Q: The target is the protein component of ribonuclease P, from the Terrabacteria group: MNRKYSLKKNRDIEKLIQAKHSVGNKYYAIYYQSGDLKIAVSPSRKIKSAVARNYEKRVAKEILRPLLPNLSGITMLLIIKNTVQELSFIEKKDQIEFLIKKIIKEKK
The starting binder is a nanobody: QVQLVESGGGLVQAEGSLRLSCLVSGDISNYLSMGWYRQAPGKQREFVARIWSDGDTNYADSVRGRFTISKDNSKKTLYLQMGSLQPEDTAVYYCRLGSQGDYWGQGTQVTVSS

This is the structural model for those sequences.
Amino acid sequence: MNRKYSLKKNRDIEKLIQAKHSVGNKYYAIYYQSGDLKIAVSPSRKIKSAVARNYEKRVAKEILRPLLPNLSGITMLLIIKNTVQELSFIEKKDQIEFLIKKIIKEKK
Amino acid sequence: QVQLVESGGGLVQAEGSLRLSCLVSGDISNYLSMGWYRQAPGKQREFVARIWSDGDTNYADSVRGRFTISKDNSKKTLYLQMGSLQPEDTAVYYCRLGSQGDYWGQGTQVTVSS
């Protein structure tokens, strides 16, 4: 994912969580609000291996990358829960795309 | 234990139509999506169409406007209505159910002749 879309400031991440706009399921949670297109991806600390956390972060970013044209005007934090280790790639894609669909519908 | 059985494939002339069916057996409560994928010889399996549990649909760009996905929950059957078929649509078509597991059928062959 292009670095210009990376959400890095702790203050901005804290504002996202406090904004009370969220969608989620057993595997992922997304906090979001209106704003510049910026994205943070945060793996759960319950994923014990750093290699596994980096892998899950990379997978989620790859799934999000083709969706970016539909996410203009949204700042978001995607949280990866430890349960994603049960899922295949196509299942992870389904779960993330479903949550993104919900966000896009709400914005309209 | 979920099982998926596709049917309705066959040989059809270009510009023709086919309707594929996928009968789902077993416990499908809490499913997320049902869909169709296809694999042409020498190619990787590709997405065709999906219907989410809330009824929303997605289509691959190559089939948008020509194919329609639908489901009948009472018959536990997923459908793919394929219209304006072209030789490039020739493939084995697989039914998929996405839940807290991935379930696939064995596939049904669709062959479109010019």
Where do they meet?

A: Mostly on a helical stretch of the target, where acidic E91, D94 and E97 lie among hydrophobic I90 and F98 and basic K101 and K105. The binder's CDR1 and CDR2 loops cover the part from D94 to K105, while CDR3 and framework residues Y37 and W104 gather around target I90. Numbering is sequential along each chain, with no antibody scheme. All structures and binding changes here are computed, and none is measured at the bench.

Q: With the starting design as the current lead, what does D54N do?

A: It is expected to be a much weaker binder and is set aside. D54, in CDR2, forms a salt bridge with target K101. Asparagine has a similar shape but no charge, and no reliable pose emerges, which suggests that the charge matters beside this lysine.

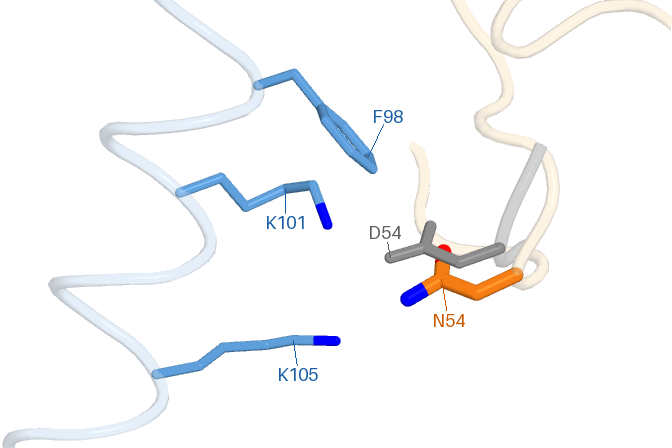
D54N laid onto the earlier pose near target F98, K101 and K105, with the old side chain gray, the new one orange and target residues blue. The close-ups each come from a single predicted structure, whose polar contacts are dashed; some don't hold up in repeat predictions, and the text doesn't count them.

Q: What about Q100G, in CDR3?

A: This design outperforms the start in silico and becomes the current lead. The glutamine only grazes target K26, Y27 and E91, whereas the glycine hydrogen-bonds to E91 through its backbone. Binder R96 also gains a salt bridge with E91, and binder D102 stops packing against that like-charged residue. Removing the side chain may let the loop settle more comfortably around the glutamate.

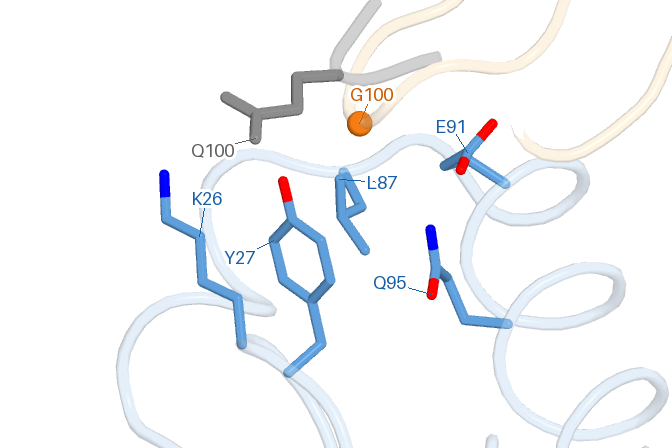
Q100G with target K26, Y27, L87, E91 and Q95.

Q: How does L32F fare, in CDR1?

A: It underperforms badly in silico, so the leucine stays. L32 rests against target D94, Q95 and F98. Phenylalanine is also hydrophobic, but the design has no dependable pose, perhaps because the rigid ring is too large for that space.

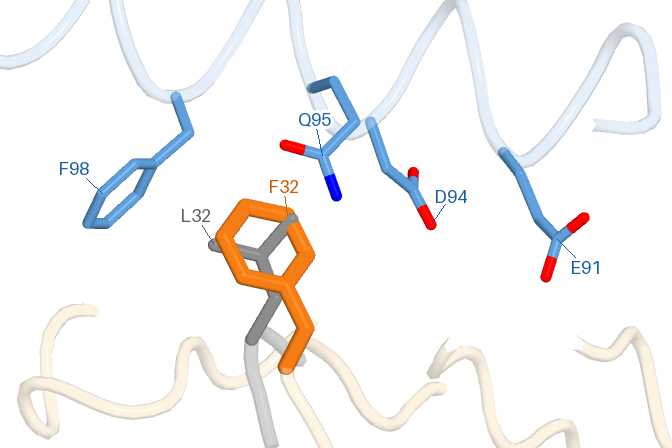
L32F with target E91, D94, Q95 and F98.

Q: And W52F, in CDR2?

A: The design is expected to be a stronger binder, and it takes over as the current lead. Tryptophan lies against target D94, E97, F98 and K101. Phenylalanine keeps all but E97, and binder R50 now packs against D94. The smaller ring may leave its neighbors more room while still covering F98 and the hydrocarbon part of K101.

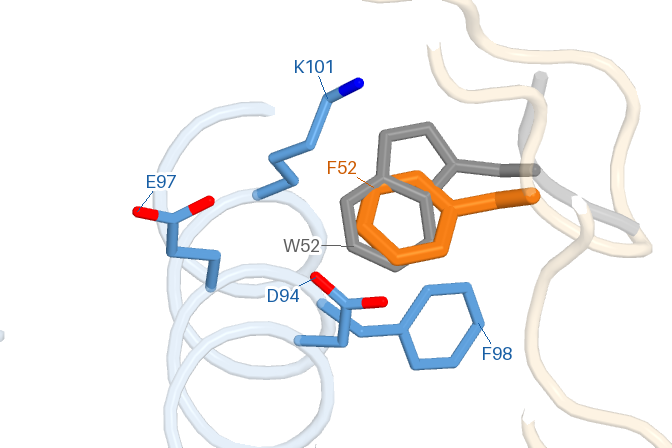
W52F with target D94, E97, F98 and K101.

Q: What happens with L32P?

A: A much weaker binder is expected, and the mutation is dropped. No convincing pose remains to replace leucine's packing on target D94, Q95 and F98. Proline has less reach and constrains the backbone, either of which could disturb CDR1.

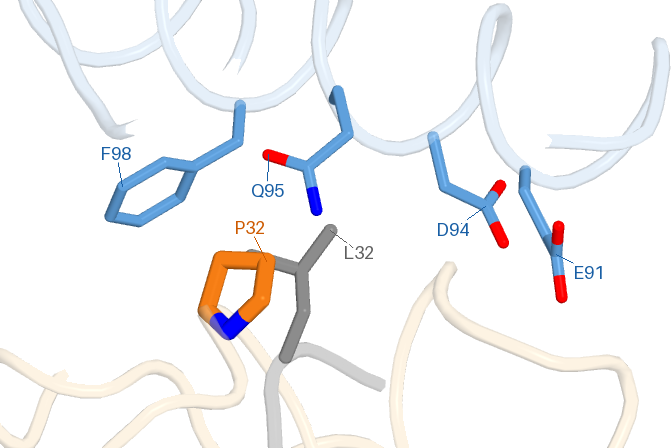
L32P with target E91, D94, Q95 and F98.

Q: And L32N?

A: In silico it falls far short of the current lead, again without a trustworthy pose. Asparagine is near leucine in size, but its polar amide is probably a poor partner for the ring of target F98. Together, the mutations here suggest that both shape and hydrophobicity count.

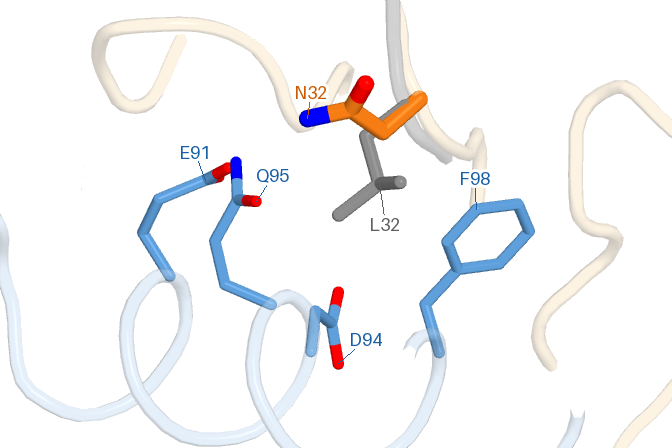
L32N laid onto the earlier pose, with target E91, D94, Q95 and F98.

Q: What does F52L do?

A: It underperforms by a wide margin in silico, so F52 stays. The phenylalanine packs against target D94, F98 and K101, while the leucine design cannot be placed with confidence. Hydrophobicity alone seems insufficient, and the broad, flat face of a ring may be what this patch needs.

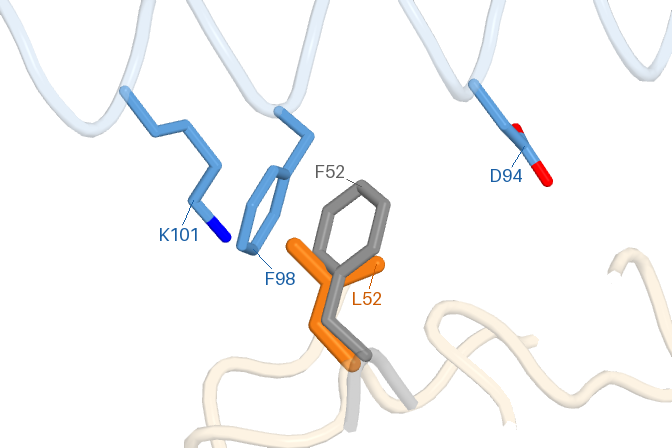
F52L laid onto the earlier pose, with target D94, F98 and K101.

Q: How does L32F fare now that the current lead carries Q100G+W52F?

A: It is again expected to be a far weaker binder and is not kept. The nanobody adopts a different pose, in which F32 lies against target L67, N70, E97, I100, K101 and I104 instead of leucine's partners D94, Q95 and F98. That fits a ring too bulky for the original spot. The new contacts come with a rearranged interface, so they do not add to the old one.

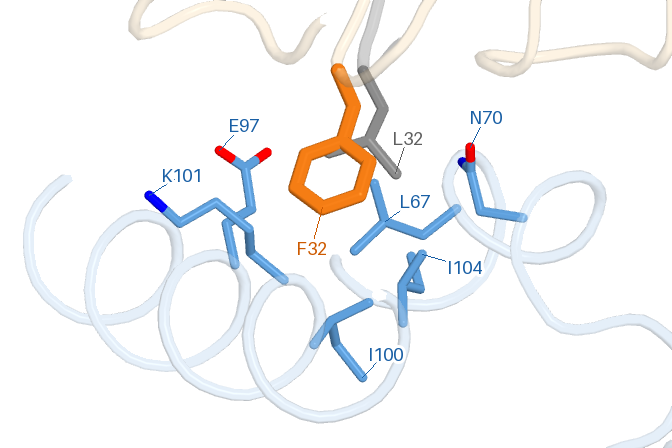
L32F, with the old binder laid onto the new pose, near target L67, N70, E97, I100, K101 and I104.

Q: What about G101K, in the binder's CDR3?

A: It outperforms the current lead in silico and replaces it. Like the glycine, the lysine makes only glancing contact with target E91. Elsewhere, binder T57 gains a backbone hydrogen bond to the target's own K101, and binder R50 loses its packing on D94. Positive charge near the acidic E91 could help, but no new salt bridge appears, and the contacts do not clearly explain the gain.

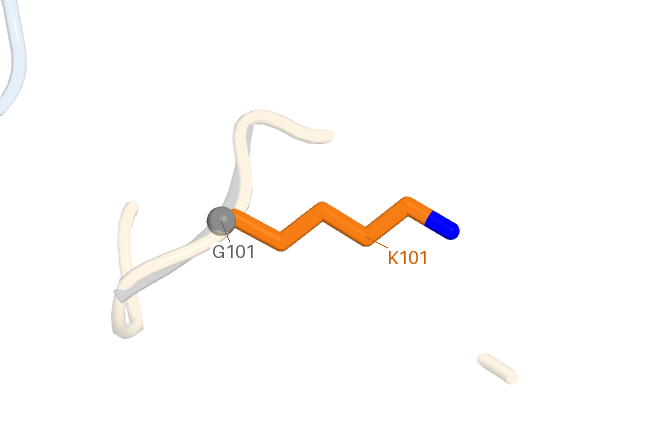
G101K, with no target residue close enough to be drawn.

Q: And D54S, back in CDR2?

A: This design is expected to be a much weaker binder and is discarded. In the current lead, D54 packs against target F98 and forms its salt bridge with K105. Serine yields no reliable pose. Like asparagine, it is polar but neutral, which again points to a need for negative charge by the target's lysines.

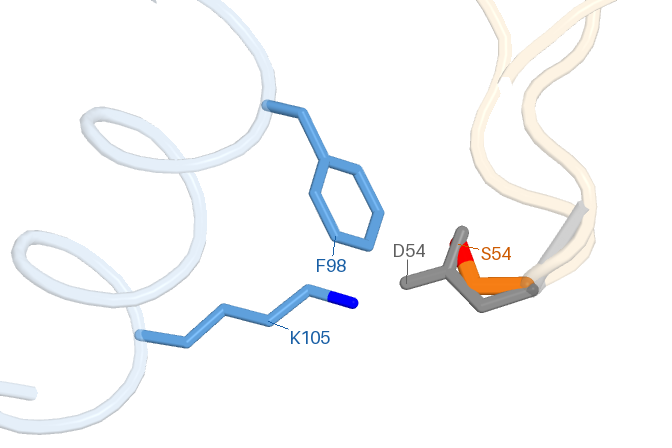
D54S laid onto the earlier pose, with target F98 and K105.

Q: What does S33T do, in CDR1?

A: It performs about the same in silico, and the current lead keeps its serine. Threonine preserves the hydrogen bond to target D94 and adds packing against it. Binder R50 gains packing on target E97 as F52 loses it, and binder T57 loses its bond to target K101. Retaining the hydroxyl probably makes the extra methyl tolerable.

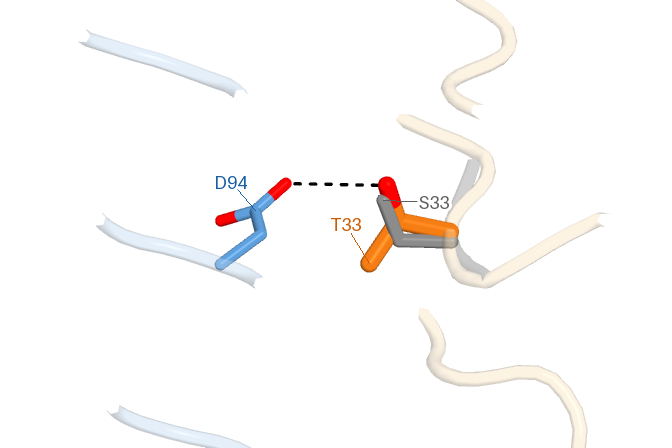
S33T with target D94.

Q: How about S99Y, in CDR3?

A: A weaker binder is expected, so it is not carried forward. Serine and tyrosine both only brush target E91, so the ring adds little contact. Binder R50 gains packing on target D94, and T57 loses its bond to target K101. S33T loses that bond at no evident cost, so the reason for this drop is unclear.

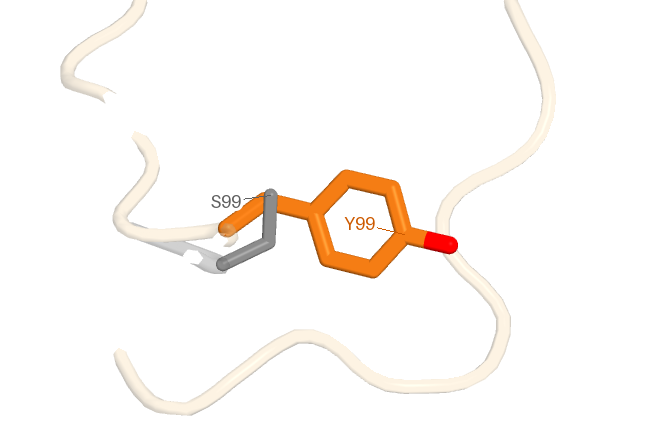
S99Y, with no target residue close enough to be drawn.

Q: And S33R?

A: It heavily underperforms the current lead in silico. Arginine might seem a natural partner for target D94, to which the serine hydrogen-bonds, but no credible pose results. Binder R50 and R96 already pair with D94, so another long, positive side chain probably crowds a spot that suits a small hydroxyl.

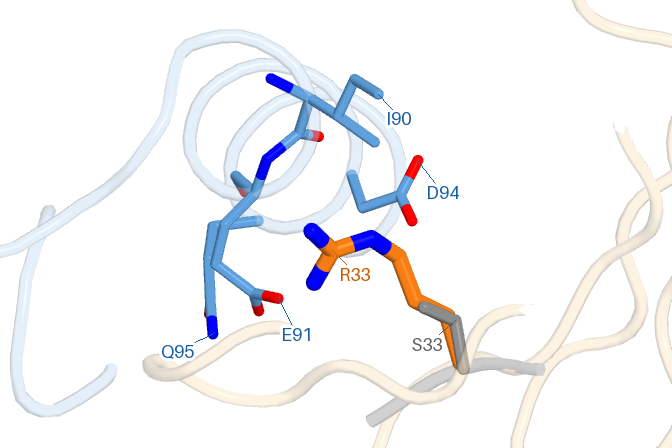
S33R laid onto the earlier pose, with target I90, E91, D94 and Q95.

Q: What comes of F52D?

A: The design is expected to be a far weaker binder, and F52 is retained. In the current lead the ring covers target D94, E97, F98 and K101, while the aspartate design has no dependable pose. Aspartate could in principle pair with that lysine, but it gives up the aromatic surface and would likely be repelled by D94 and E97.

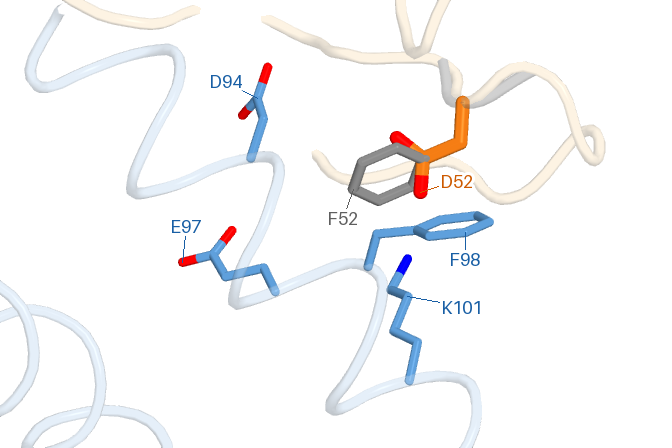
F52D laid onto the earlier pose, with target D94, E97, F98 and K101.

Q: What about G100N?

A: In silico it underperforms severely, so the glycine stays. The backbone hydrogen bond to target E91 disappears, and asparagine merely skims target Y27, E86 and L87. CDR2 shifts too: T57 and N58 lose their hydrogen bonds to target K101, while D54 and D56 gain salt bridges with it. Since glutamine also does less well here, the loop may need glycine's compactness or flexibility.

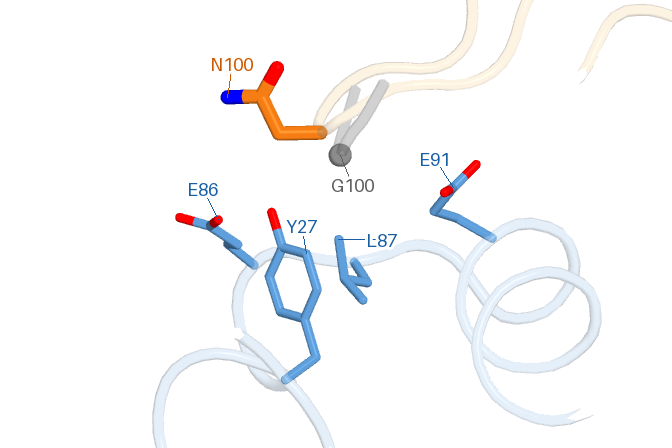
G100N with target Y27, E86, L87 and E91.

Q: And F52W, restoring the original residue?

A: It is expected to be a weaker binder than the current lead, which keeps F52. Both rings touch target D94, E97, F98 and K101. With tryptophan, binder D54 and D56 gain salt bridges to target K101, but T57 and N58 lose their bonds to it and D54 leaves F98. The larger ring seems to fit less well among its neighbors, in agreement with the earlier comparison.

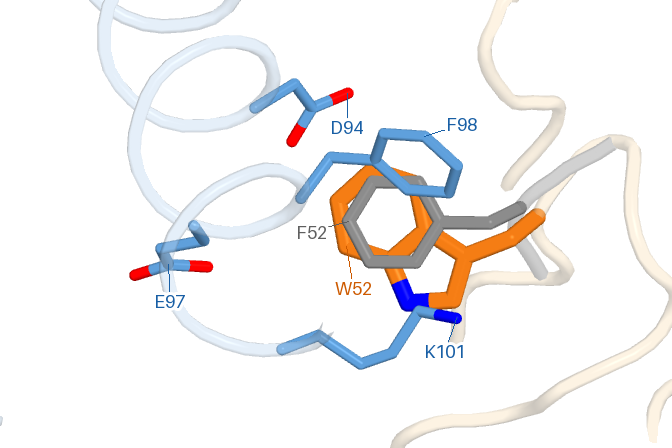
F52W with target D94, E97, F98 and K101.

Q: How does S99V fare?

A: It underperforms by a large margin in silico and is set aside. Valine, like serine, hardly reaches target E91. Binder F52 loses packing on target D94, D54 loses it on F98, and T57 loses its bond to target K101, although D54 and D56 gain salt bridges there. Size alone cannot explain this, since the larger tyrosine costs less. Serine may support a loop shape that both disturb, branched valine more so.

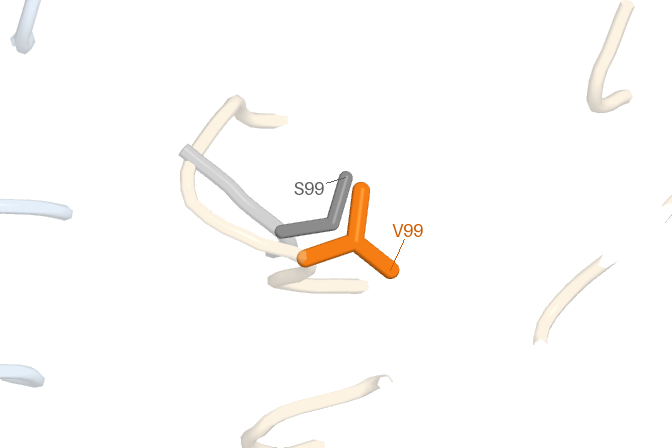
S99V, with no target residue close enough to be drawn.

Q: Which design comes out best overall?

A: The one carrying W52F+Q100G+G101K, which is expected to be a much stronger binder than the start and has a confidently predicted interface: QVQLVESGGGLVQAEGSLRLSCLVSGDISNYLSMGWYRQAPGKQREFVARIFSDGDTNYADSVRGRFTISKDNSKKTLYLQMGSLQPEDTAVYYCRLGSGKDYWGQGTQVTVSS

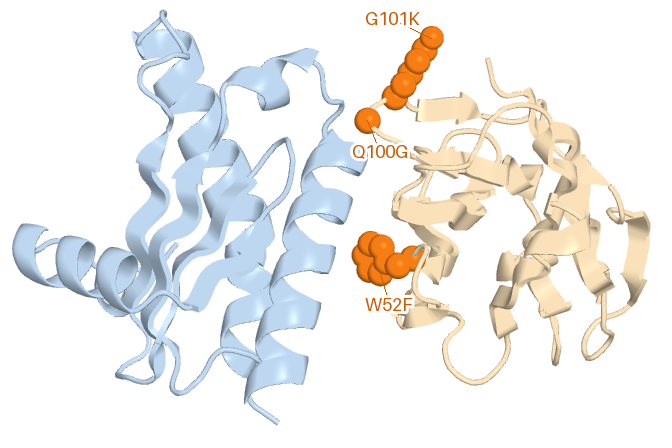
The whole final complex, with the target pale blue, the binder pale orange and the side chains that differ from the start as orange spheres.

Q: What does this target want from a binder?

A: The predictions favor a closely fitted hydrophobic center around target F98, with leucine at binder position 32 and an aromatic ring at 52, preferably phenylalanine. Beside it, they favor aspartate at 54 facing the target's lysines, and serine or threonine at 33 to hydrogen-bond with target D94. In CDR3 they favor serine at 99, glycine at 100 with its backbone against target E91, and lysine over glycine at 101.

Other modeled contacts are not tested by mutation. Binder R50 and R96 pair with the target's acidic residues, D56 pairs with target K105, and Y37 and W104 pack on target I90.

The predictions argue against a bulky, polar or backbone-constraining replacement at 32, a nonaromatic residue at 52, a neutral one at 54 and arginine at 33. They also disfavor the larger side chains tried at 99 and 100, even though these hardly touch the target. Extra salt bridges appear in several designs expected to bind more weakly, so a new contact is best judged by what happens to the whole interface.